A protein face that mixes exposed hydrophobic side chains with charged and polar ones sets a binder two tasks: it must cover the greasy surface, and it must compensate any polar group that it cuts off from water. The target here, the PTS system N-acetylglucosamine-specific IIB component (Glc family) from Streptomycetaceae, offers such a face across its strands and neighbouring loops.

The target sequence is: MASKAEKIVAGLGGIDNIEEVEGCITRLRTEVKDPSLIDEAALKAAGAHGVVKMGTAIQVVIGTDADPIAAEIEDMM

The starting design, an 80-residue minibinder, is: SEFRRLLKTKEGMRQILRGAISALREYLKEPKSELGELIAGLLLIEAEIISAMIEASPDARAARQLADFTDFASHVIENQ

This is the structural model for those sequences.
């Protein structure tokens, strides 16, 4: 069973699409290579409350576990 | 800019944070969407943690967190 972090990575277009990730208390602040690969439905299914796209800057509002999730994603990179 | 000057001091950071909290509370009186309402509520929780960071260690890390927070809060208020 894929972890929450793994599901979020898949919704962000896979690990190779992620340039940066940072936990911001309640949200993941990410920079991605190709924003057309973002799957908002998959991110919401992974537990995201919402996704805000600002060009290649993608913020995933995930709740108070944002910092541990960001750390797990950083370990994949 | 005045924003970047305010980020340079503890009192400036307090002023920025108070303004963002006030704007979020005003937004929550009549939210534009359910998503905006949810996010604004979570941002008010985040603001409490950012306040503690400013009070404990008003350094470049706290300033960066506050700037990121304020930018995102403004986007939510305007677009969600």
């Amino acid at each position: 069973m894929a972890s929450k972090a793994e599901k979020i990575v898949a919704g962000l277009g896979g690990i190779d699409n992620i340039e940066e990730v940072e936990g911001c208390i309640t949200r993941l602040r990410t920079e991605v290579k190709d924003p057309s690969l973002i799957d908002e439905a998959a991110l919401k299914a992974a537990g995201a409350h919402g996704v805000v796209k600002m060009g290649t800057a993608i913020q995933v509002v995930i709740g108070t576990d944002a910092d541990p999730i960001a750390a797990e994603i950083e370990d994949m990179m | 800019s005045e924003f970047r000057r305010l980020l340079k001091t503890k009192e400036g950071m307090r002023q920025i944070l108070r303004g963002a909290i006030s704007a979020l509370r005003e937004y929550l009186k009549e939210p534009k969407s359910e998503l905006g309402e949810l996010i604004a509520g979570l941002l008010l929780i985040e603001a409490e943690i950012i306040s503690a960071m400013i009070e404990a260690s008003p350094d470049a890390r706290a300033a960066r967190q506050l700037a990121d927070f304020t930018d995102f809060a403004s986007h939510v208020i305007e677009n969600q």

All structures and binding outcomes here are computer predictions, not measurements.

The binder meets the target with its third and fourth helices. From helix 3, Leu38, Ile39, Leu42, Glu46 and Ile49 lie against a surface running from target His49 and Val61 to the loop holding Ile25 and Thr26. From helix 4, Arg64 and Asp68 sit near target Glu22 and Arg29, while Phe72 and His75 cover the strands around target Val52. Each step is made on, and compared with, the best design so far, called the reference.

Engineered into the starting design, arginine in place of Glu46 is predicted to loosen binding greatly. The glutamate rests against target Ile25, hydrogen-bonds to Thr26 and forms a salt bridge with Arg27, whereas the variant cannot be placed reliably on the target. Reversing the charge probably turns the attraction to Arg27 into repulsion. Glu46 stays.

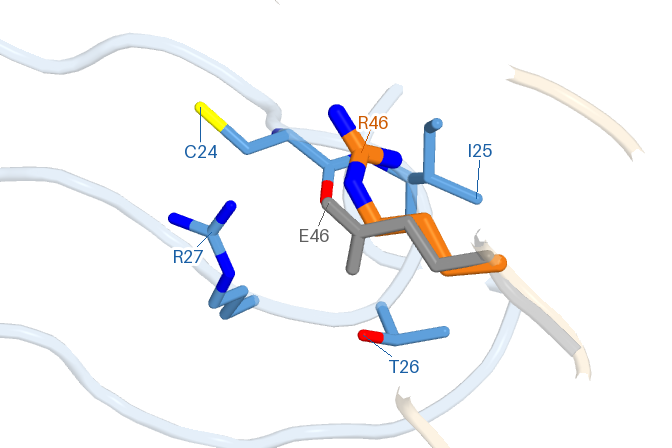
Arginine (orange) in place of binder Glu46 (gray), overlaid on the reference pose, with target Cys24, Ile25, Thr26 and Arg27 in blue. These views use one predicted model apiece and draw its polar contacts as dashes; the description keeps to bonds found in a majority of the models.

What glutamine in place of Leu43 does is sharply reduce predicted binding. This helix 3 leucine only grazes target Arg27, so its direct contact does little to explain why the variant has no dependable bound structure. The leucine may instead support the binder's own packing, and it is retained.

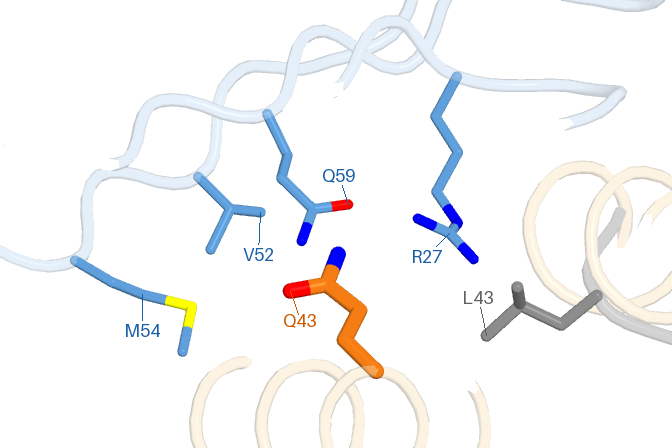
Glutamine in place of binder Leu43, overlaid on the reference pose, with target Arg27, Val52, Met54 and Gln59.

Carrying valine in place of Ile50, the binder forms a modelled interaction that roughly matches that of the reference. Either side chain merely brushes target Ile25 from helix 3. Both are branched and hydrophobic, and the missing carbon appears to matter little. The substitution is not carried forward.

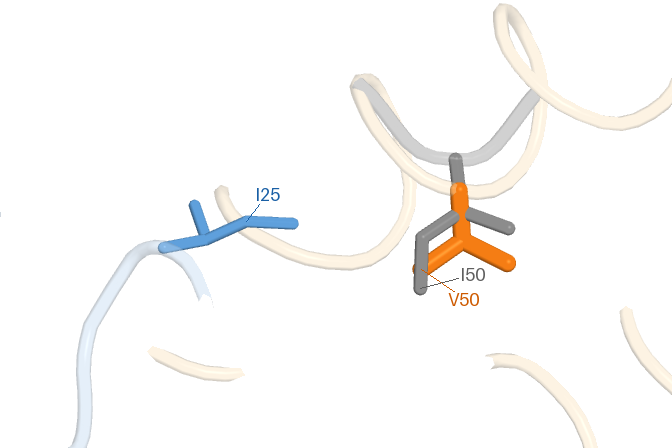
Valine in place of binder Ile50, beside target Ile25.

Introduced into the reference, arginine in place of Leu43 loosens computed binding severely. The light contact with target Arg27 gives way to an uncertain docking. Repulsion between the arginines could contribute, but neutral glutamine also fares badly, so the simpler inference is that this position needs a hydrophobic side chain. Leu43 remains.

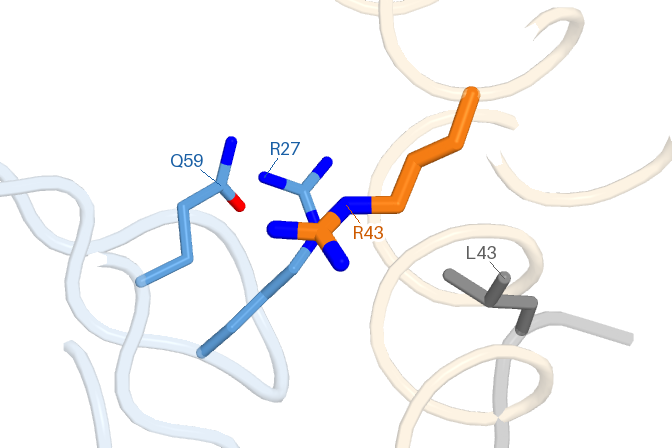
Arginine in place of binder Leu43, overlaid on the reference pose, with target Arg27 and Gln59.

What tyrosine in place of Arg64 does, basically, is leave predicted binding as it was. On helix 4, the arginine forms a salt bridge with target Glu22 but also lies near the positive Arg29. Tyrosine hydrogen-bonds to both, so giving up an attraction and a repulsion together may come out even. The reference is unchanged.

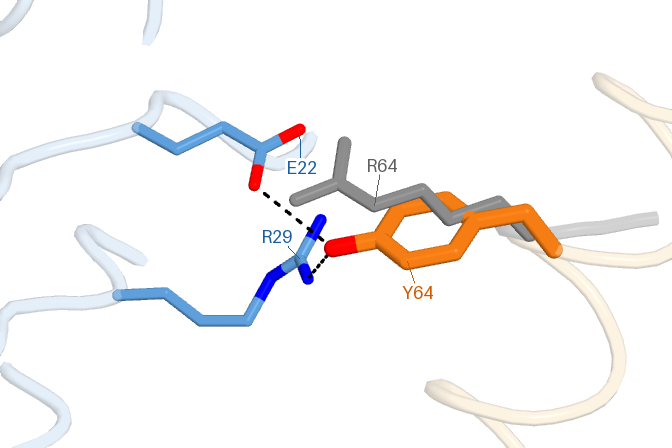
Tyrosine in place of binder Arg64, with target Glu22 and Arg29.

With isoleucine in place of Glu46 and asparagine in place of Asp68, the binder is expected to hold the target far more weakly than the reference does. No trustworthy complex emerges. Isoleucine cannot reproduce the glutamate's polar bonds to target Thr26 and Arg27, and asparagine neutralises a side chain that lies against target Arg29 and near Glu22. This step cannot apportion the loss, and neither substitution is kept.

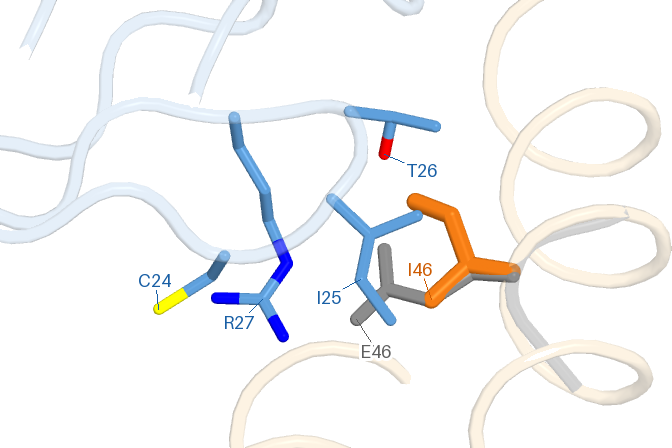
Isoleucine in place of binder Glu46, overlaid on the reference pose, with target Cys24, Ile25, Thr26 and Arg27.

Built into the reference, proline in place of Ala60 approximately preserves modelled binding. Neither residue makes a lasting contact with the target. Proline often disrupts helices, but this spot early in helix 4 seems to tolerate it. The reference keeps its alanine.

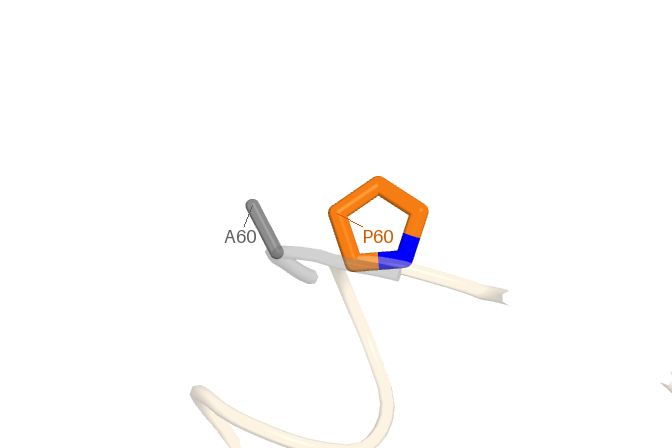
Proline in place of binder Ala60, with no target residue close enough to be drawn.

The effect of tryptophan in place of Glu46 is a steep fall in predicted binding. The variant finds no convincing position and is set aside. A large aromatic ring could in principle cover target Ile25, but it offers Arg27 no negative charge and may crowd the loop.

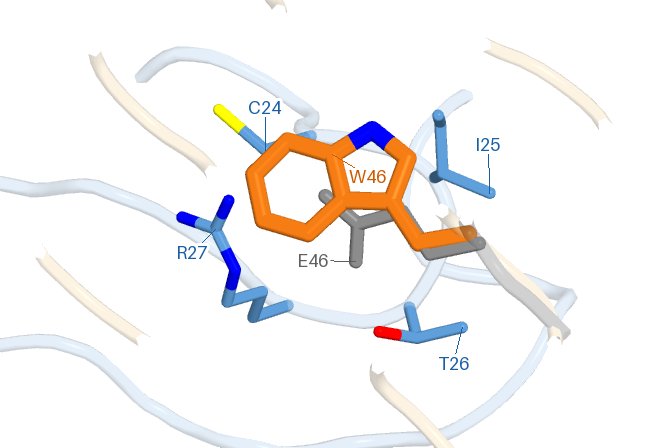
Tryptophan in place of binder Glu46, overlaid on the reference pose, with target Cys24, Ile25, Thr26 and Arg27.

Carrying valine in place of Glu46, the binder forms a computed interaction much weaker than that of the reference. Its placement is again unresolved. Since a small side chain fares badly too, the likely cause is loss of the bonds to target Thr26 and Arg27 rather than crowding alone. The glutamate is retained.

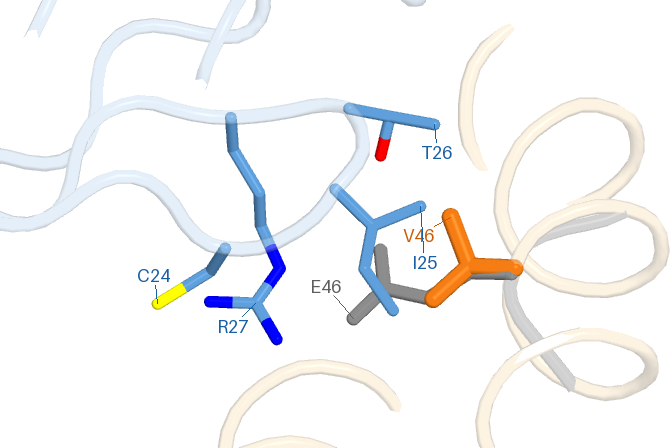
Valine in place of binder Glu46, overlaid on the reference pose, with target Cys24, Ile25, Thr26 and Arg27.

Engineered into the reference, valine in place of Leu42 tightens predicted binding. Leucine leans on target Thr26, while valine, though smaller, meets His49 and Val61 as well, which suggests that helix 3 settles more snugly. Elsewhere, binder Gln65 comes to rest on target Ile25, and binder Arg64 loses both its salt bridge to target Glu22 and its closeness to Arg29. This variant becomes the reference.

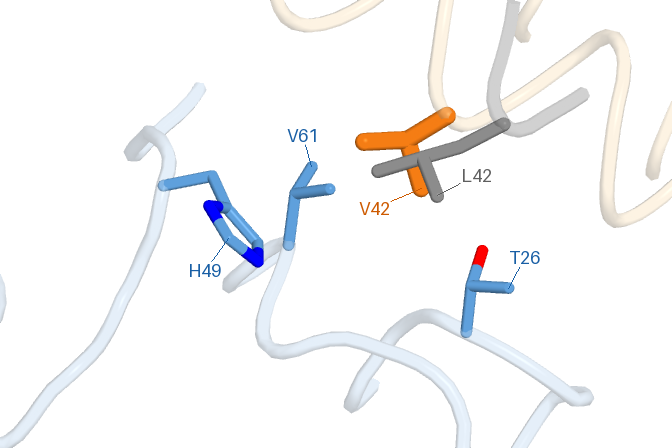
Valine in place of binder Leu42, with target Thr26, His49 and Val61.

What alanine in place of Leu38 does is boost modelled binding substantially. The leucine presses on target His49, which alanine hardly reaches, and the new contacts appear further along helix 3. Binder Ile39 now lies against target Gly50, and binder Glu46 adds a hydrogen bond to the backbone of target Thr26. A bulky residue at position 38 may therefore prop the helix away from the surface, even while making a contact of its own. Ala38 joins Val42 in the reference.

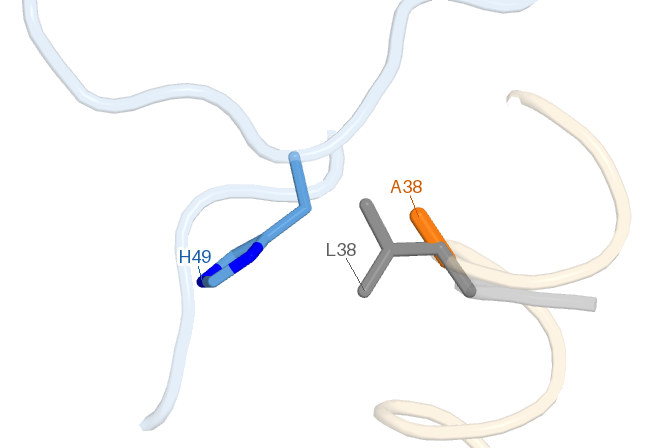
Alanine in place of binder Leu38, beside target His49.

Bearing lysine in place of Ile39, the binder is predicted to engage the target far more weakly than the reference does. Isoleucine covers target Gly50 and Val61, and with lysine there is no reliable bound arrangement. That nonpolar patch probably cannot repay the cost of stripping water from a charged group. Ile39 stays.

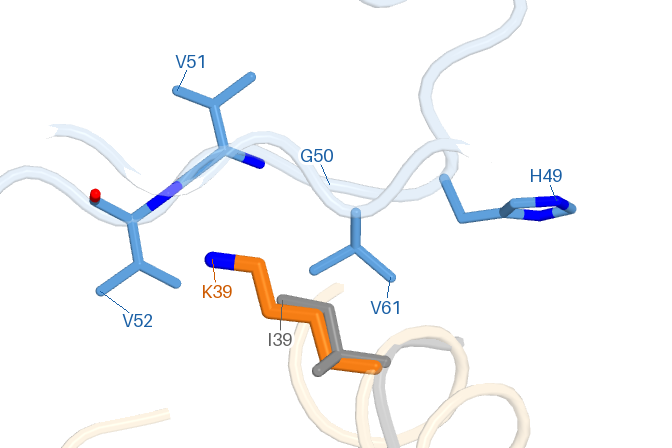
Lysine in place of binder Ile39, overlaid on the reference pose, with target His49, Gly50, Val51, Val52 and Val61.

Placed in the reference, lysine in place of Phe72 greatly loosens computed binding. The phenyl ring reaches from helix 4 across target Arg27, Val52, Gln59 and Val61, while the variant's docking is uncertain. Lysine lacks the broad, flat surface that seems to suit this patch, and it would bring a positive charge near Arg27. The substitution is dropped.

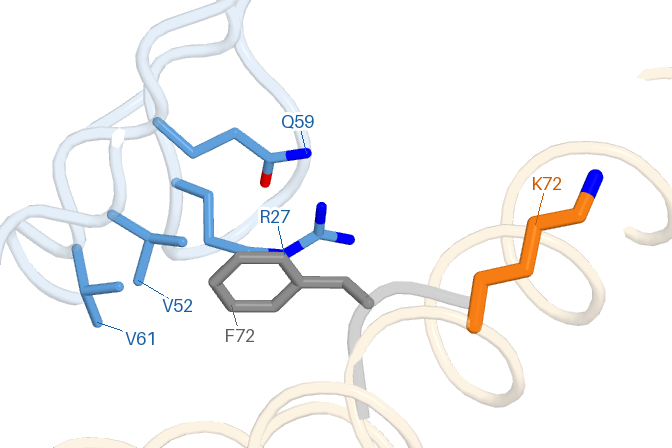
Lysine in place of binder Phe72, overlaid on the reference pose, with target Arg27, Val52, Gln59 and Val61.

What lysine in place of Glu46 does is cut predicted binding drastically. In this reference the glutamate nestles against target Ile25 and Thr26, hydrogen-bonds to both the side chain and backbone of Thr26, and pairs with Arg27. Lysine can neither accept such bonds nor supply the negative charge, which plausibly explains why no clear complex forms. The reference stands.

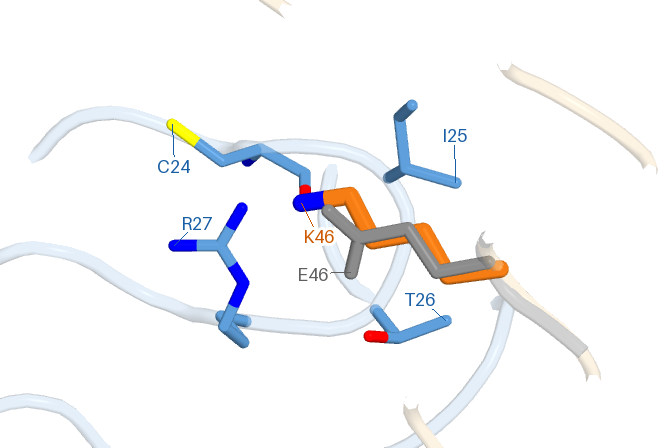
Lysine in place of binder Glu46, overlaid on the reference pose, with target Cys24, Ile25, Thr26 and Arg27.

Carrying tyrosine in place of Ile45 and phenylalanine in place of Glu46, the binder forms a far weaker modelled interaction than the reference. Ile45, on helix 3, only skims target Thr64, and the contacts of the new rings cannot be assigned with confidence. Losing the glutamate could account for the result, so the tyrosine's own effect is unknown. Neither is carried forward.

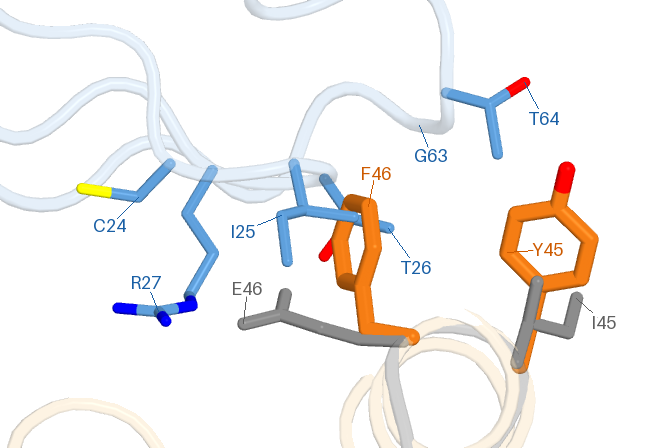
Tyrosine in place of binder Ile45 and phenylalanine in place of Glu46, overlaid on the reference pose, with target Cys24 to Arg27, Gly63 and Thr64.

Introduced into the reference, glutamine in place of Phe72 is expected to loosen binding severely. Without the ring lying over target Val52, Val61 and their neighbours, the binding mode is once more in doubt. Glutamine is neutral, so lost hydrophobic packing explains both substitutions here better than charge does. Phe72 remains.

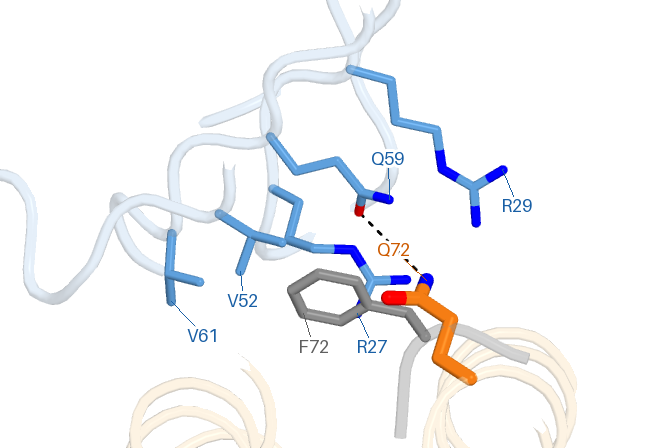
Glutamine in place of binder Phe72, with target Arg27, Arg29, Val52, Gln59 and Val61.

What aspartate in place of Leu35 and leucine in place of Gln80 do together is boost predicted binding. On helix 3, Leu35 rests on target Gly50, whereas aspartate forms a salt bridge with Lys44 on a target helix, despite the negative Glu40 nearby. At the binder's C-terminus, residue 80 only brushes target Val52 in either form. The salt bridge is a plausible contributor, but neither substitution is tested alone. Both enter the reference.

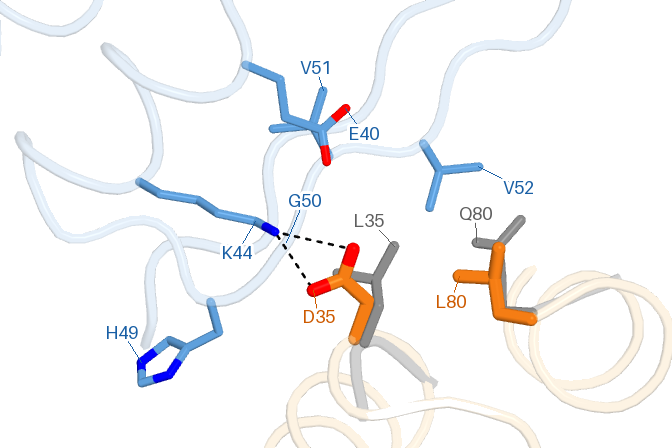
Aspartate in place of binder Leu35 and leucine in place of Gln80, with target Glu40, Lys44 and His49 to Val52.

With phenylalanine in place of Arg64, the binder's computed interaction is weaker than that of the reference. Neither side chain holds a persistent contact with the target in this background, so the contacts do not explain the loss. Arg64 is kept.

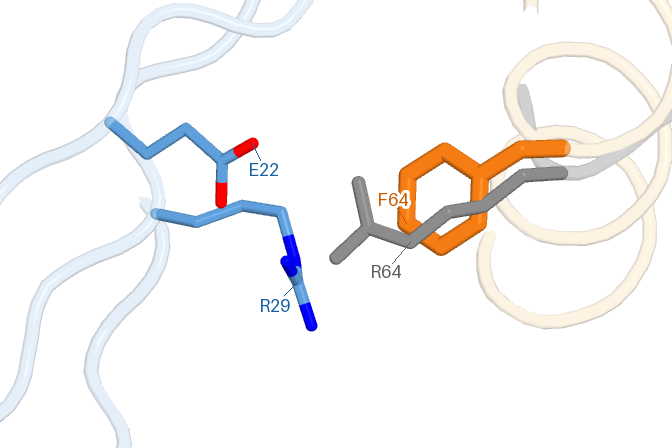
Phenylalanine in place of binder Arg64, with target Glu22 and Arg29.

Engineered into the reference, alanine in place of Gln65 loosens predicted binding. The helix 4 glutamine lightly touches target Cys24 and Ile25, while alanine sits firmly against Ile25 and the binder shifts. Binder Ile39 trades target Gly50 for Val52 and Met54, binder Val42 picks up Gly50, and binder Asp35 leaves target Glu40 and Lys44, breaking its salt bridge. The added packing apparently does not pay for the displacement, and Gln65 stays.

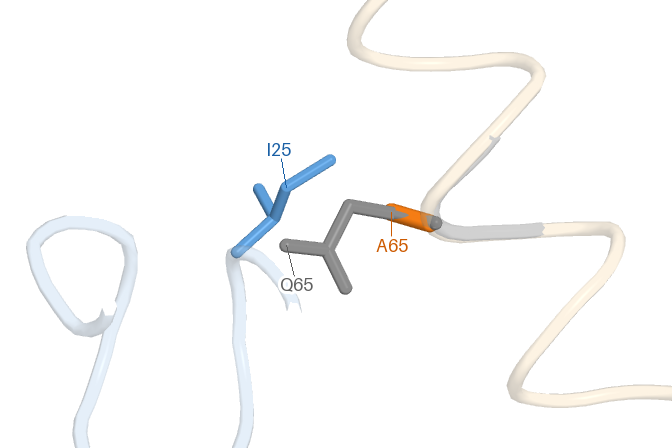
Alanine in place of binder Gln65, with the earlier binder overlaid on the new pose, beside target Ile25.

The best design overall carries Asp35, Ala38, Val42 and Leu80. It is predicted to bind far better than the starting design, and its interface is modelled with confidence.

Its sequence is: SEFRRLLKTKEGMRQILRGAISALREYLKEPKSEDGEAIAGVLLIEAEIISAMIEASPDARAARQLADFTDFASHVIENL

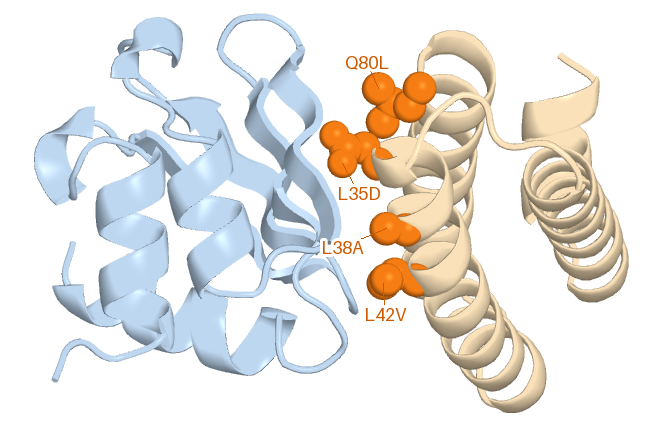
The whole final complex, with the target pale blue, the binder pale orange and the side chains that differ from the start as orange spheres.

The predictions favor a binder with an acidic anchor beside a closely fitted hydrophobic surface. The anchor is glutamate at position 46, bonded to target Thr26 and Arg27. The surface comes from an aromatic ring at 72 over the target's strands, a branched hydrophobic residue at 39 on target Gly50 and Val61, and a compact valine at 42. Alanine is favored over leucine at 38, probably because it lets helix 3 sit closer.

Around this centre in the final model, binder Ile49 and Ile50 cover target Ile25, and binder His75 lies on target Met54. Acidic side chains meet the target's positive charges, with binder Asp68 pairing with Arg27 and Arg29 and binder Asp35 with Lys44, although neither contribution is isolated.

The predictions disfavor basic, aliphatic or aromatic replacements at 46, lysine at 39, and polar or positive side chains at 43 and 72. They also favor keeping glutamine over alanine at 65 and arginine over phenylalanine at 64, so a residue that makes little contact with the target is not necessarily free to change.